Shaping a minibinder against a Lachnospiraceae DUF1934 protein

A phenylalanine sits in a loop of the DUF1934 domain-containing protein from Lachnospiraceae, at a site otherwise built largely from strands that mix greasy, polar and acidic side chains. This protein is our target, and the binder is a helical miniprotein of 66 residues.

Target sequence: MKVKMTMHTRQKYDGDLDSFVLEHSGVLMQRGEQFLLSYFQEGVHHGMKLYPTEGRLEIIRNWKEEEKLLYEGGVRWKVDYETEVGVLPLEFDTAEVDFRNVDFSRGQGEIRLYYTLFQFGQKVAETELSIAISPYSE

Starting binder sequence: NRYKIKPMRFRQFLLQNQLAYWEGKLKEMIETGESTDEEIQEAIKKIEKLKIVLKEMHEYLKENEQ

All structures and outcomes here are computed from models of the interface, and none is measured. At the start, the binder's first helix supplies most of the contacts, including those with the loop phenylalanine, target Phe120, while its second helix rests on target Val85. Each trial is compared with the current lead, the best design so far.

Trial 1: What happens with Arg11 to Lys in the first helix and Met57 to Ala in the second?

Result: Predicted binding is about the same, and the starting design stays. Arg11 forms a salt bridge with target Glu42, whereas Lys11 pairs with target Glu84, apparently an even trade. Position 57 has no consistent contact in either form.

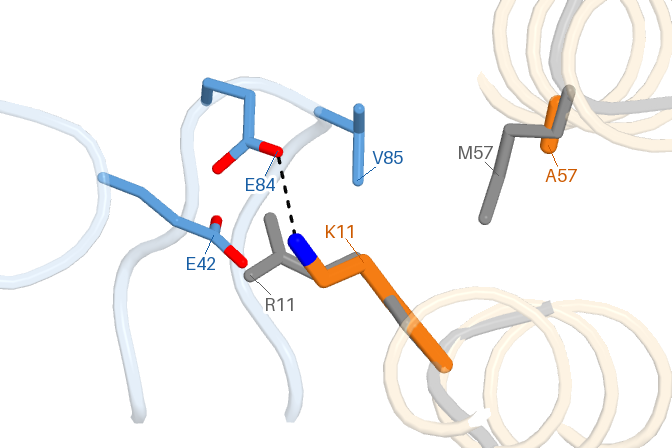
Arg11 to Lys and Met57 to Ala, with old side chains in gray, new ones in orange, and target Glu42, Glu84 and Val85 in blue. Throughout, dashed lines are the polar contacts of just the one model drawn; the text follows the consensus of the predictions, so the two can differ.

Trial 2: What about Tyr21 to Gln in the first helix and Leu50 to Ala in the second?

Result: The variant ties in silico and is not kept. Gln21 lies against target Phe120 as the tyrosine does, and Ala50 still reaches target Val85, so smaller side chains seem able to serve here.

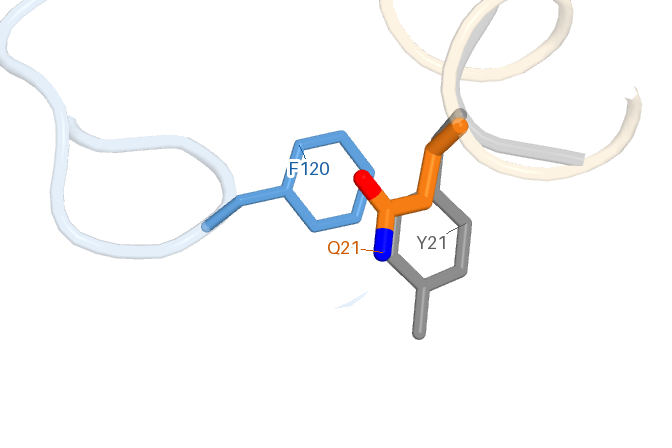
Tyr21 to Gln, with target Phe120.

Trial 3: How do Lys6 to Met and Leu14 to Trp, both in the first helix, fare?

Result: The design is far less likely to bind, by the model, and has no reliable placement. In the current lead, Lys6 pairs with target Asp18 and hydrogen bonds to the backbone of target Ser19, while Leu14 nestles against target Leu117 and Gln119. Lost charge, added bulk or both could be responsible.

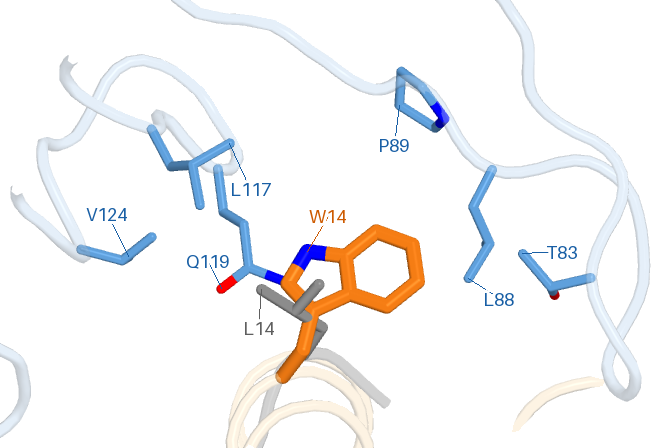
Leu14 to Trp, with target residues including Leu88, Leu117 and Gln119.

Trial 4: What follows from Phe10 to Asn and Leu15 to Tyr in the same helix?

Result: Expected binding holds level, and neither substitution is kept. Phe10 covers target Gln11, Tyr13, Leu117 and Ala125, whereas Asn10 hydrogen bonds to target Gln11 and touches target Phe20. Leu15 only grazes the target, but Tyr15 spreads across its Thr83, Glu84, Val85 and Leu88, hydrogen bonding to the glutamate. That gain may offset the lost ring.

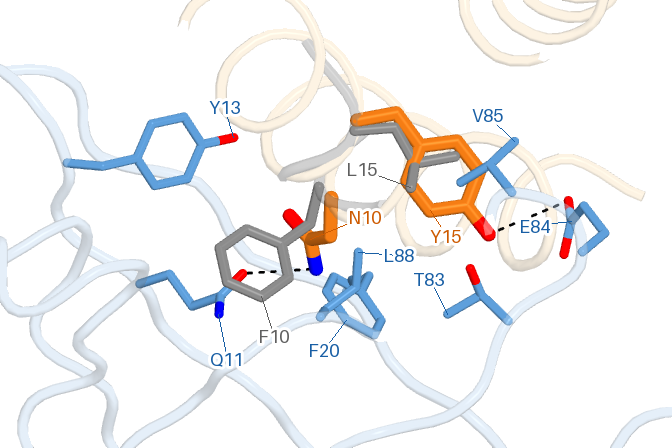
Phe10 to Asn and Leu15 to Tyr, with target residues including Gln11, Tyr13, Glu84 and Val85.

Trial 5: How does Phe10 to Gln do alongside Phe13 to Leu, one turn away?

Result: The pair is predicted to weaken binding sharply, leaving no trustworthy bound structure. Both original rings lean on target Tyr13, and binder Phe13 also meets target Asp14 and Val124. Replacing them together probably dismantles an aromatic cluster.

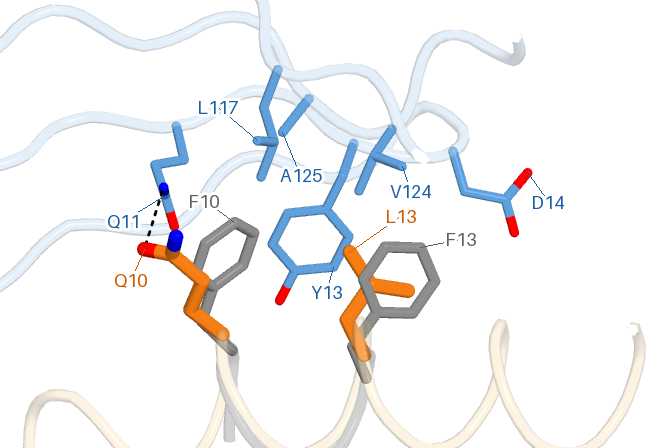
Phe10 to Gln and Phe13 to Leu, with target residues including Tyr13, Leu117 and Val124.

Trial 6: What if Phe13 to Leu comes with Lys49 to Tyr in the second helix?

Result: This design underperforms in silico. Binder Leu13 still touches target Tyr13 but loses target Asp14 and Val124, while Tyr49 preserves the lysine's contact with target Val85. Leucine may be too small to span the patch that the ring covers.

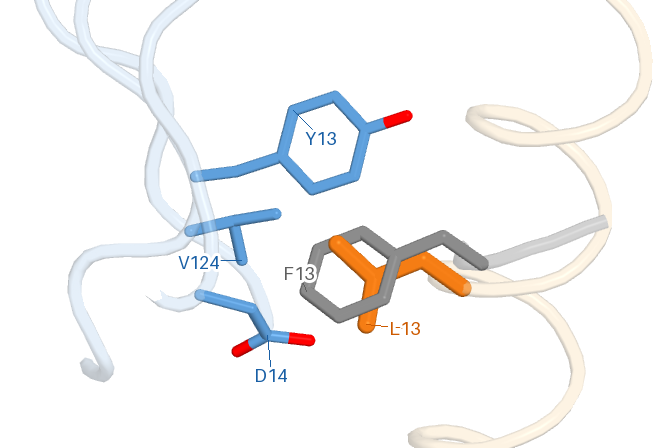
Binder Phe13 to Leu, with target Tyr13, Asp14 and Val124.

Trial 7: And Phe13 to Tyr with Lys49 to Val?

Result: The variant is expected to be a weaker binder. The new tyrosine keeps the phenylalanine's partners, but Val49 only brushes target Val85, which the longer lysine lies against. That points tentatively to position 49, though the added hydroxyl could also carry a cost.

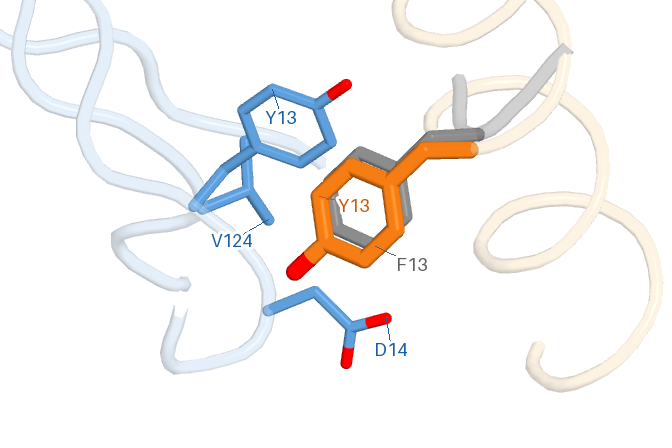
Binder Phe13 to Tyr, with target Tyr13, Asp14 and Val124.

Trial 8: What do Leu14 to Gln and Gln18 to Ile do in the first helix?

Result: They are predicted to weaken binding. Gln14 hydrogen bonds to target Gln119 but gives up the leucine's contact with target Leu117. Ile18 stays against target Leu88 and Phe120, yet its nonpolar side chain cannot replace the glutamine's hydrogen bond to the backbone of target Val87. Either loss may matter.

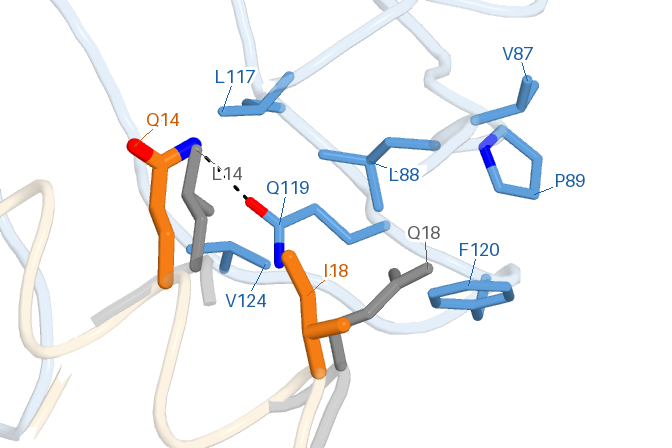
Leu14 to Gln and Gln18 to Ile, with target residues including Val87, Leu117, Gln119 and Phe120.

Trial 9: What happens with Arg11 to Lys and Gln18 to Trp?

Result: The design is expected to be a stronger binder and becomes the current lead, carrying both substitutions forward. Trp18 gives up the glutamine's hydrogen bond but stretches across target Val85, Gly86, Val87, Leu88 and Phe120. Lys11 again trades target Glu42 for Glu84. Since that trade accompanies a tie in trial 1, the broad ring on a greasy surface is the likelier explanation, though it is not tested alone.

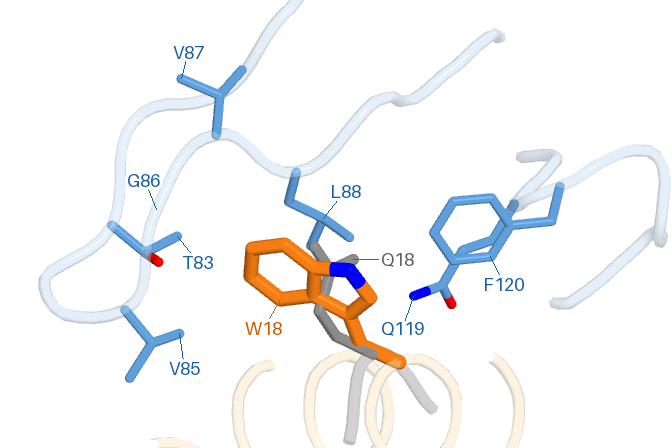
Gln18 to Trp, with target residues including Val85, Gly86, Val87, Leu88 and Phe120.

Trial 10: How about Leu14 to Val and Tyr21 to Ile?

Result: The pair underperforms badly in silico. The contacts do not explain why: Val14 keeps the backbone hydrogen bond to target Gln119 and adds target Leu88, while Ile21 still meets target Phe120. Both new side chains branch close to the backbone, which may suit the helix poorly.

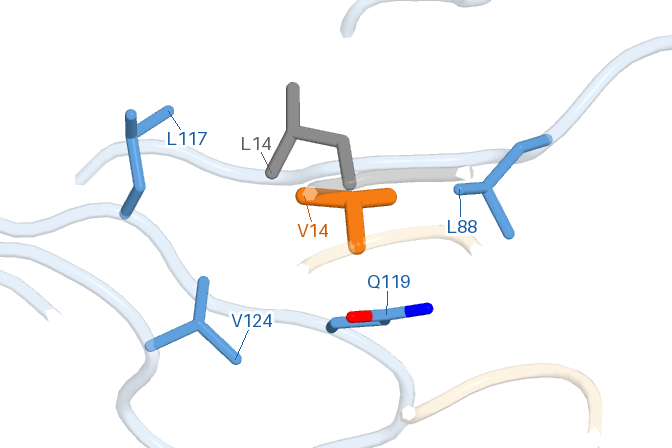
Leu14 to Val, with target Leu88, Leu117, Gln119 and Val124.

Trial 11: What comes of Lys11 to Ser and Trp22 to Phe in the first helix?

Result: Binding is far less likely, by the model, which cannot settle on an arrangement. Serine is short and uncharged, so it cannot reproduce the salt bridge to target Glu84. Trp22 has no regular target partner but might support the binder's own fold.

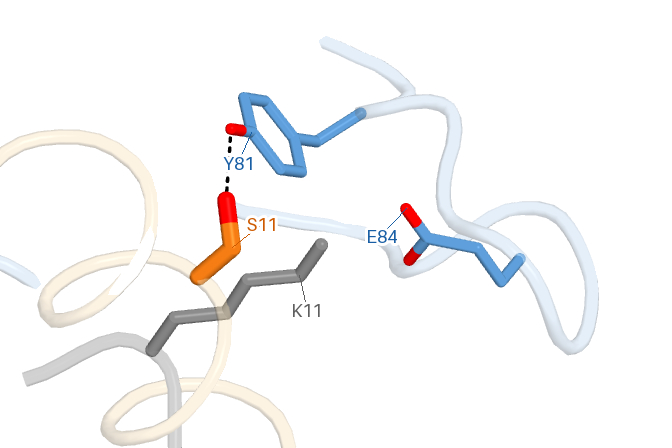
Lys11 to Ser, with target Tyr81 and Glu84.

Trial 12: How do Tyr3 to Phe and Leu15 to Ile, also in the first helix, compare?

Result: Predicted binding weakens. Phe3 gains a contact with target Val21, Ile15 loses the leucine's faint touch on target Val85, and binder Lys49 drops a hydrogen bond to the backbone of target Glu84. These small shifts offer no clear cause.

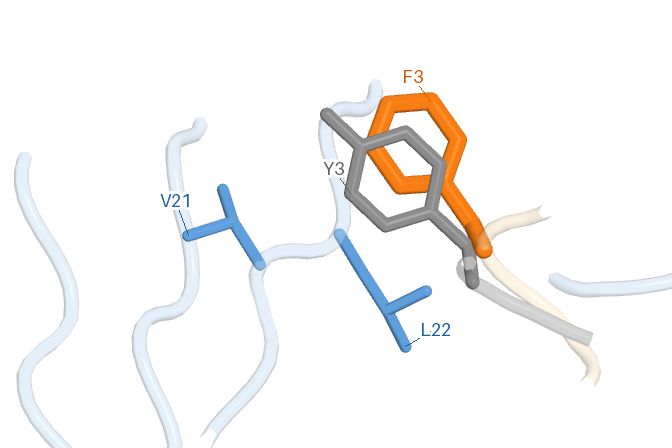
Tyr3 to Phe, with target Val21 and Leu22.

Trial 13: What about Pro7 to Lys in the first helix and Ile40 to Val in the second?

Result: This variant outperforms in silico, and both substitutions join the current lead. Pro7 rests on target Phe20, whereas Lys7 forms a salt bridge with target Glu42, the former partner of binder Arg11. Position 40 makes no lasting contact either way. The new charge pair plausibly helps, as may removing a proline from a helix, but neither substitution is isolated.

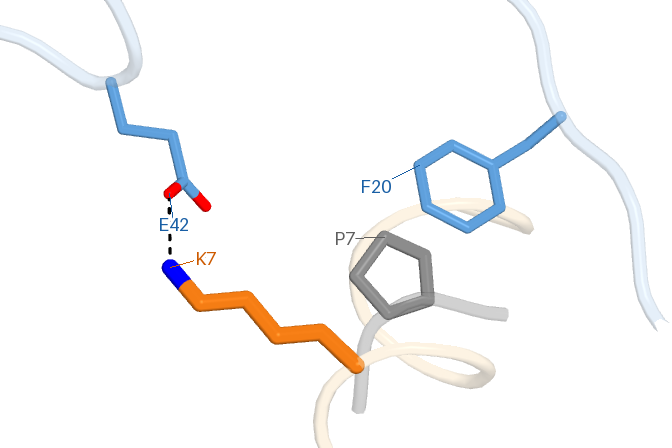
Pro7 to Lys, with target Phe20 and Glu42.

Trial 14: What follows from Lys11 to Arg and Trp18 to Phe?

Result: A weaker binder is expected. Arg11 loses the lysine's salt bridge with target Glu84 and its contact with target Tyr81. Phe18 holds most of the tryptophan's patch but misses target Gly86. Both changes could contribute.

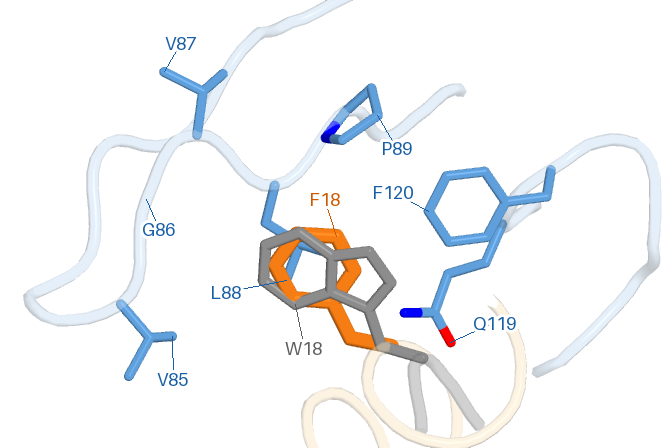
Trp18 to Phe, with target residues including Val85, Gly86, Leu88 and Phe120.

Trial 15: And Trp18 to Ile with Lys49 to Tyr?

Result: By the model, this design is less likely to bind. Of the tryptophan's partners, Ile18 retains only target Phe120, and Tyr49 merely skims target Val85 and Gly86. Being hydrophobic seems insufficient at position 18 without the reach of a large ring.

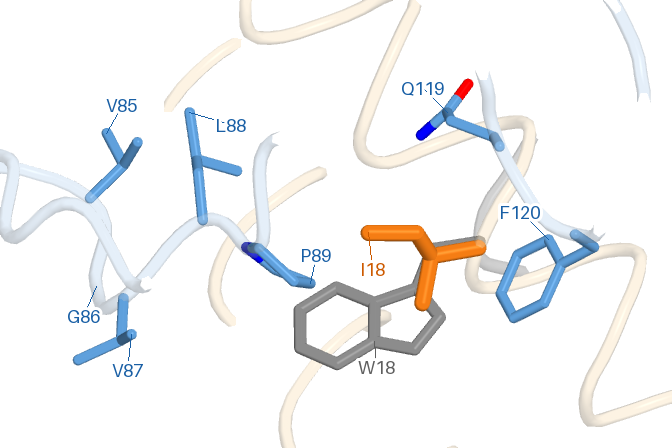
Trp18 to Ile, with target residues including Val85, Val87, Leu88 and Phe120.

Trial 16: What do Arg2 to Met in the first helix and Lys46 to Leu in the second bring?

Result: They are predicted to strengthen binding, and both pass into the current lead. The contacts explain little. Neither old residue steadily engages the target, nor does Met2, and Leu46 only just reaches target Val85, where a nonpolar neighbor might be welcome.

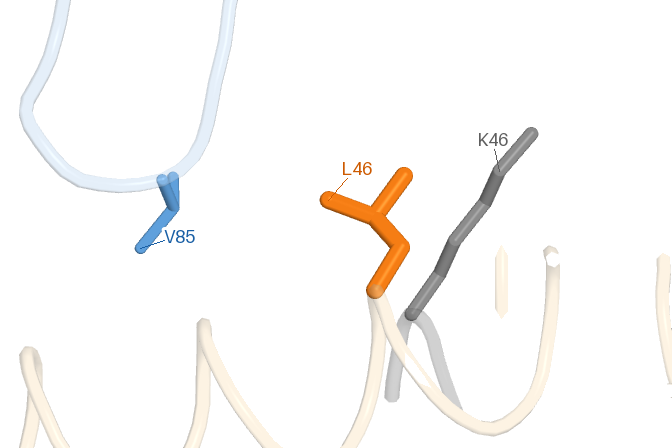
Lys46 to Leu, with target Val85.

Trial 17: How do Phe13 to Tyr and Leu46 to Phe fare?

Result: Modelled binding is essentially unchanged, so the current lead stands. The tyrosine again keeps target Tyr13, Asp14 and Val124 as partners. Phe46 sits more fully against target Val85 than the leucine does, with no net benefit for the pair.

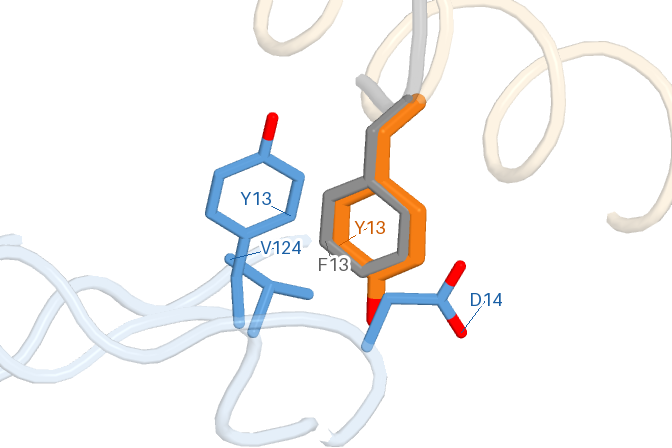
Binder Phe13 to Tyr, with target Tyr13, Asp14 and Val124.

Trial 18: What happens with Phe10 to Asn and Trp18 to Phe?

Result: The design is expected to be a much weaker binder. Asn10 retains only target Tyr13, and Phe18 loses target Gly86 and Val87. Unlike in trial 4, there is no binder Tyr15 that might compensate for the smaller residue at position 10.

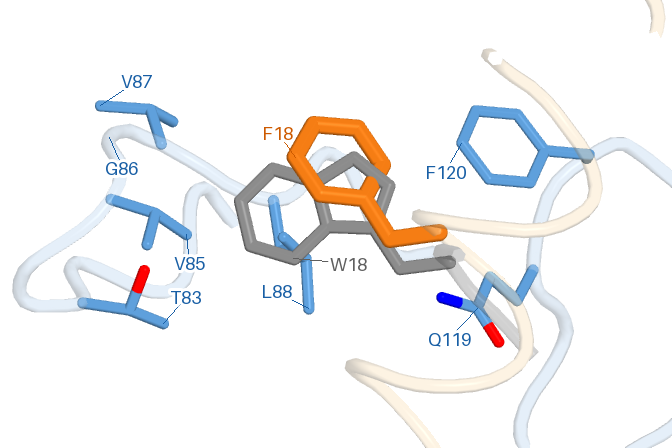
Trp18 to Phe, with target residues including Gly86, Val87, Leu88 and Phe120.

The best design overall comes from trial 16 and far outperforms the start in silico. It carries Arg2 to Met, Pro7 to Lys, Arg11 to Lys, Gln18 to Trp, Ile40 to Val and Lys46 to Leu.

Final binder sequence: NMYKIKKMRFKQFLLQNWLAYWEGKLKEMIETGESTDEEVQEAIKLIEKLKIVLKEMHEYLKENEQ

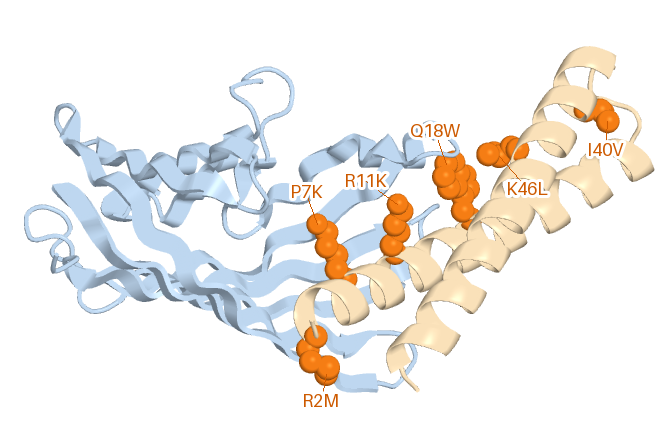
The whole final complex, with the target in pale blue, the binder in pale orange and side chains that differ from the start as orange spheres.

For this target, the predictions favor a helix that combines positive charges with aromatic rings. Binder Lys6, Lys7 and Lys11 pair with target Asp18, Glu42 and Glu84, respectively. Binder Phe10 and Phe13 gather around target Tyr13, and binder Trp18 spans the target surface from Val85 through Leu88 to Phe120. Between them, binder Asn17 and the backbone of Leu14 hydrogen bond to target Gln119, while the second helix offers nonpolar Leu50 and Val53 to target Val85.

Because the substitutions come in pairs, lessons about single positions remain inferences. Still, the predictions favor keeping leucine at binder position 14 and lysine at 49, and they disfavor removing the charge at 6 or 11, shrinking the side chain at 13 or 18, or giving up the ring at 10 without new contacts elsewhere.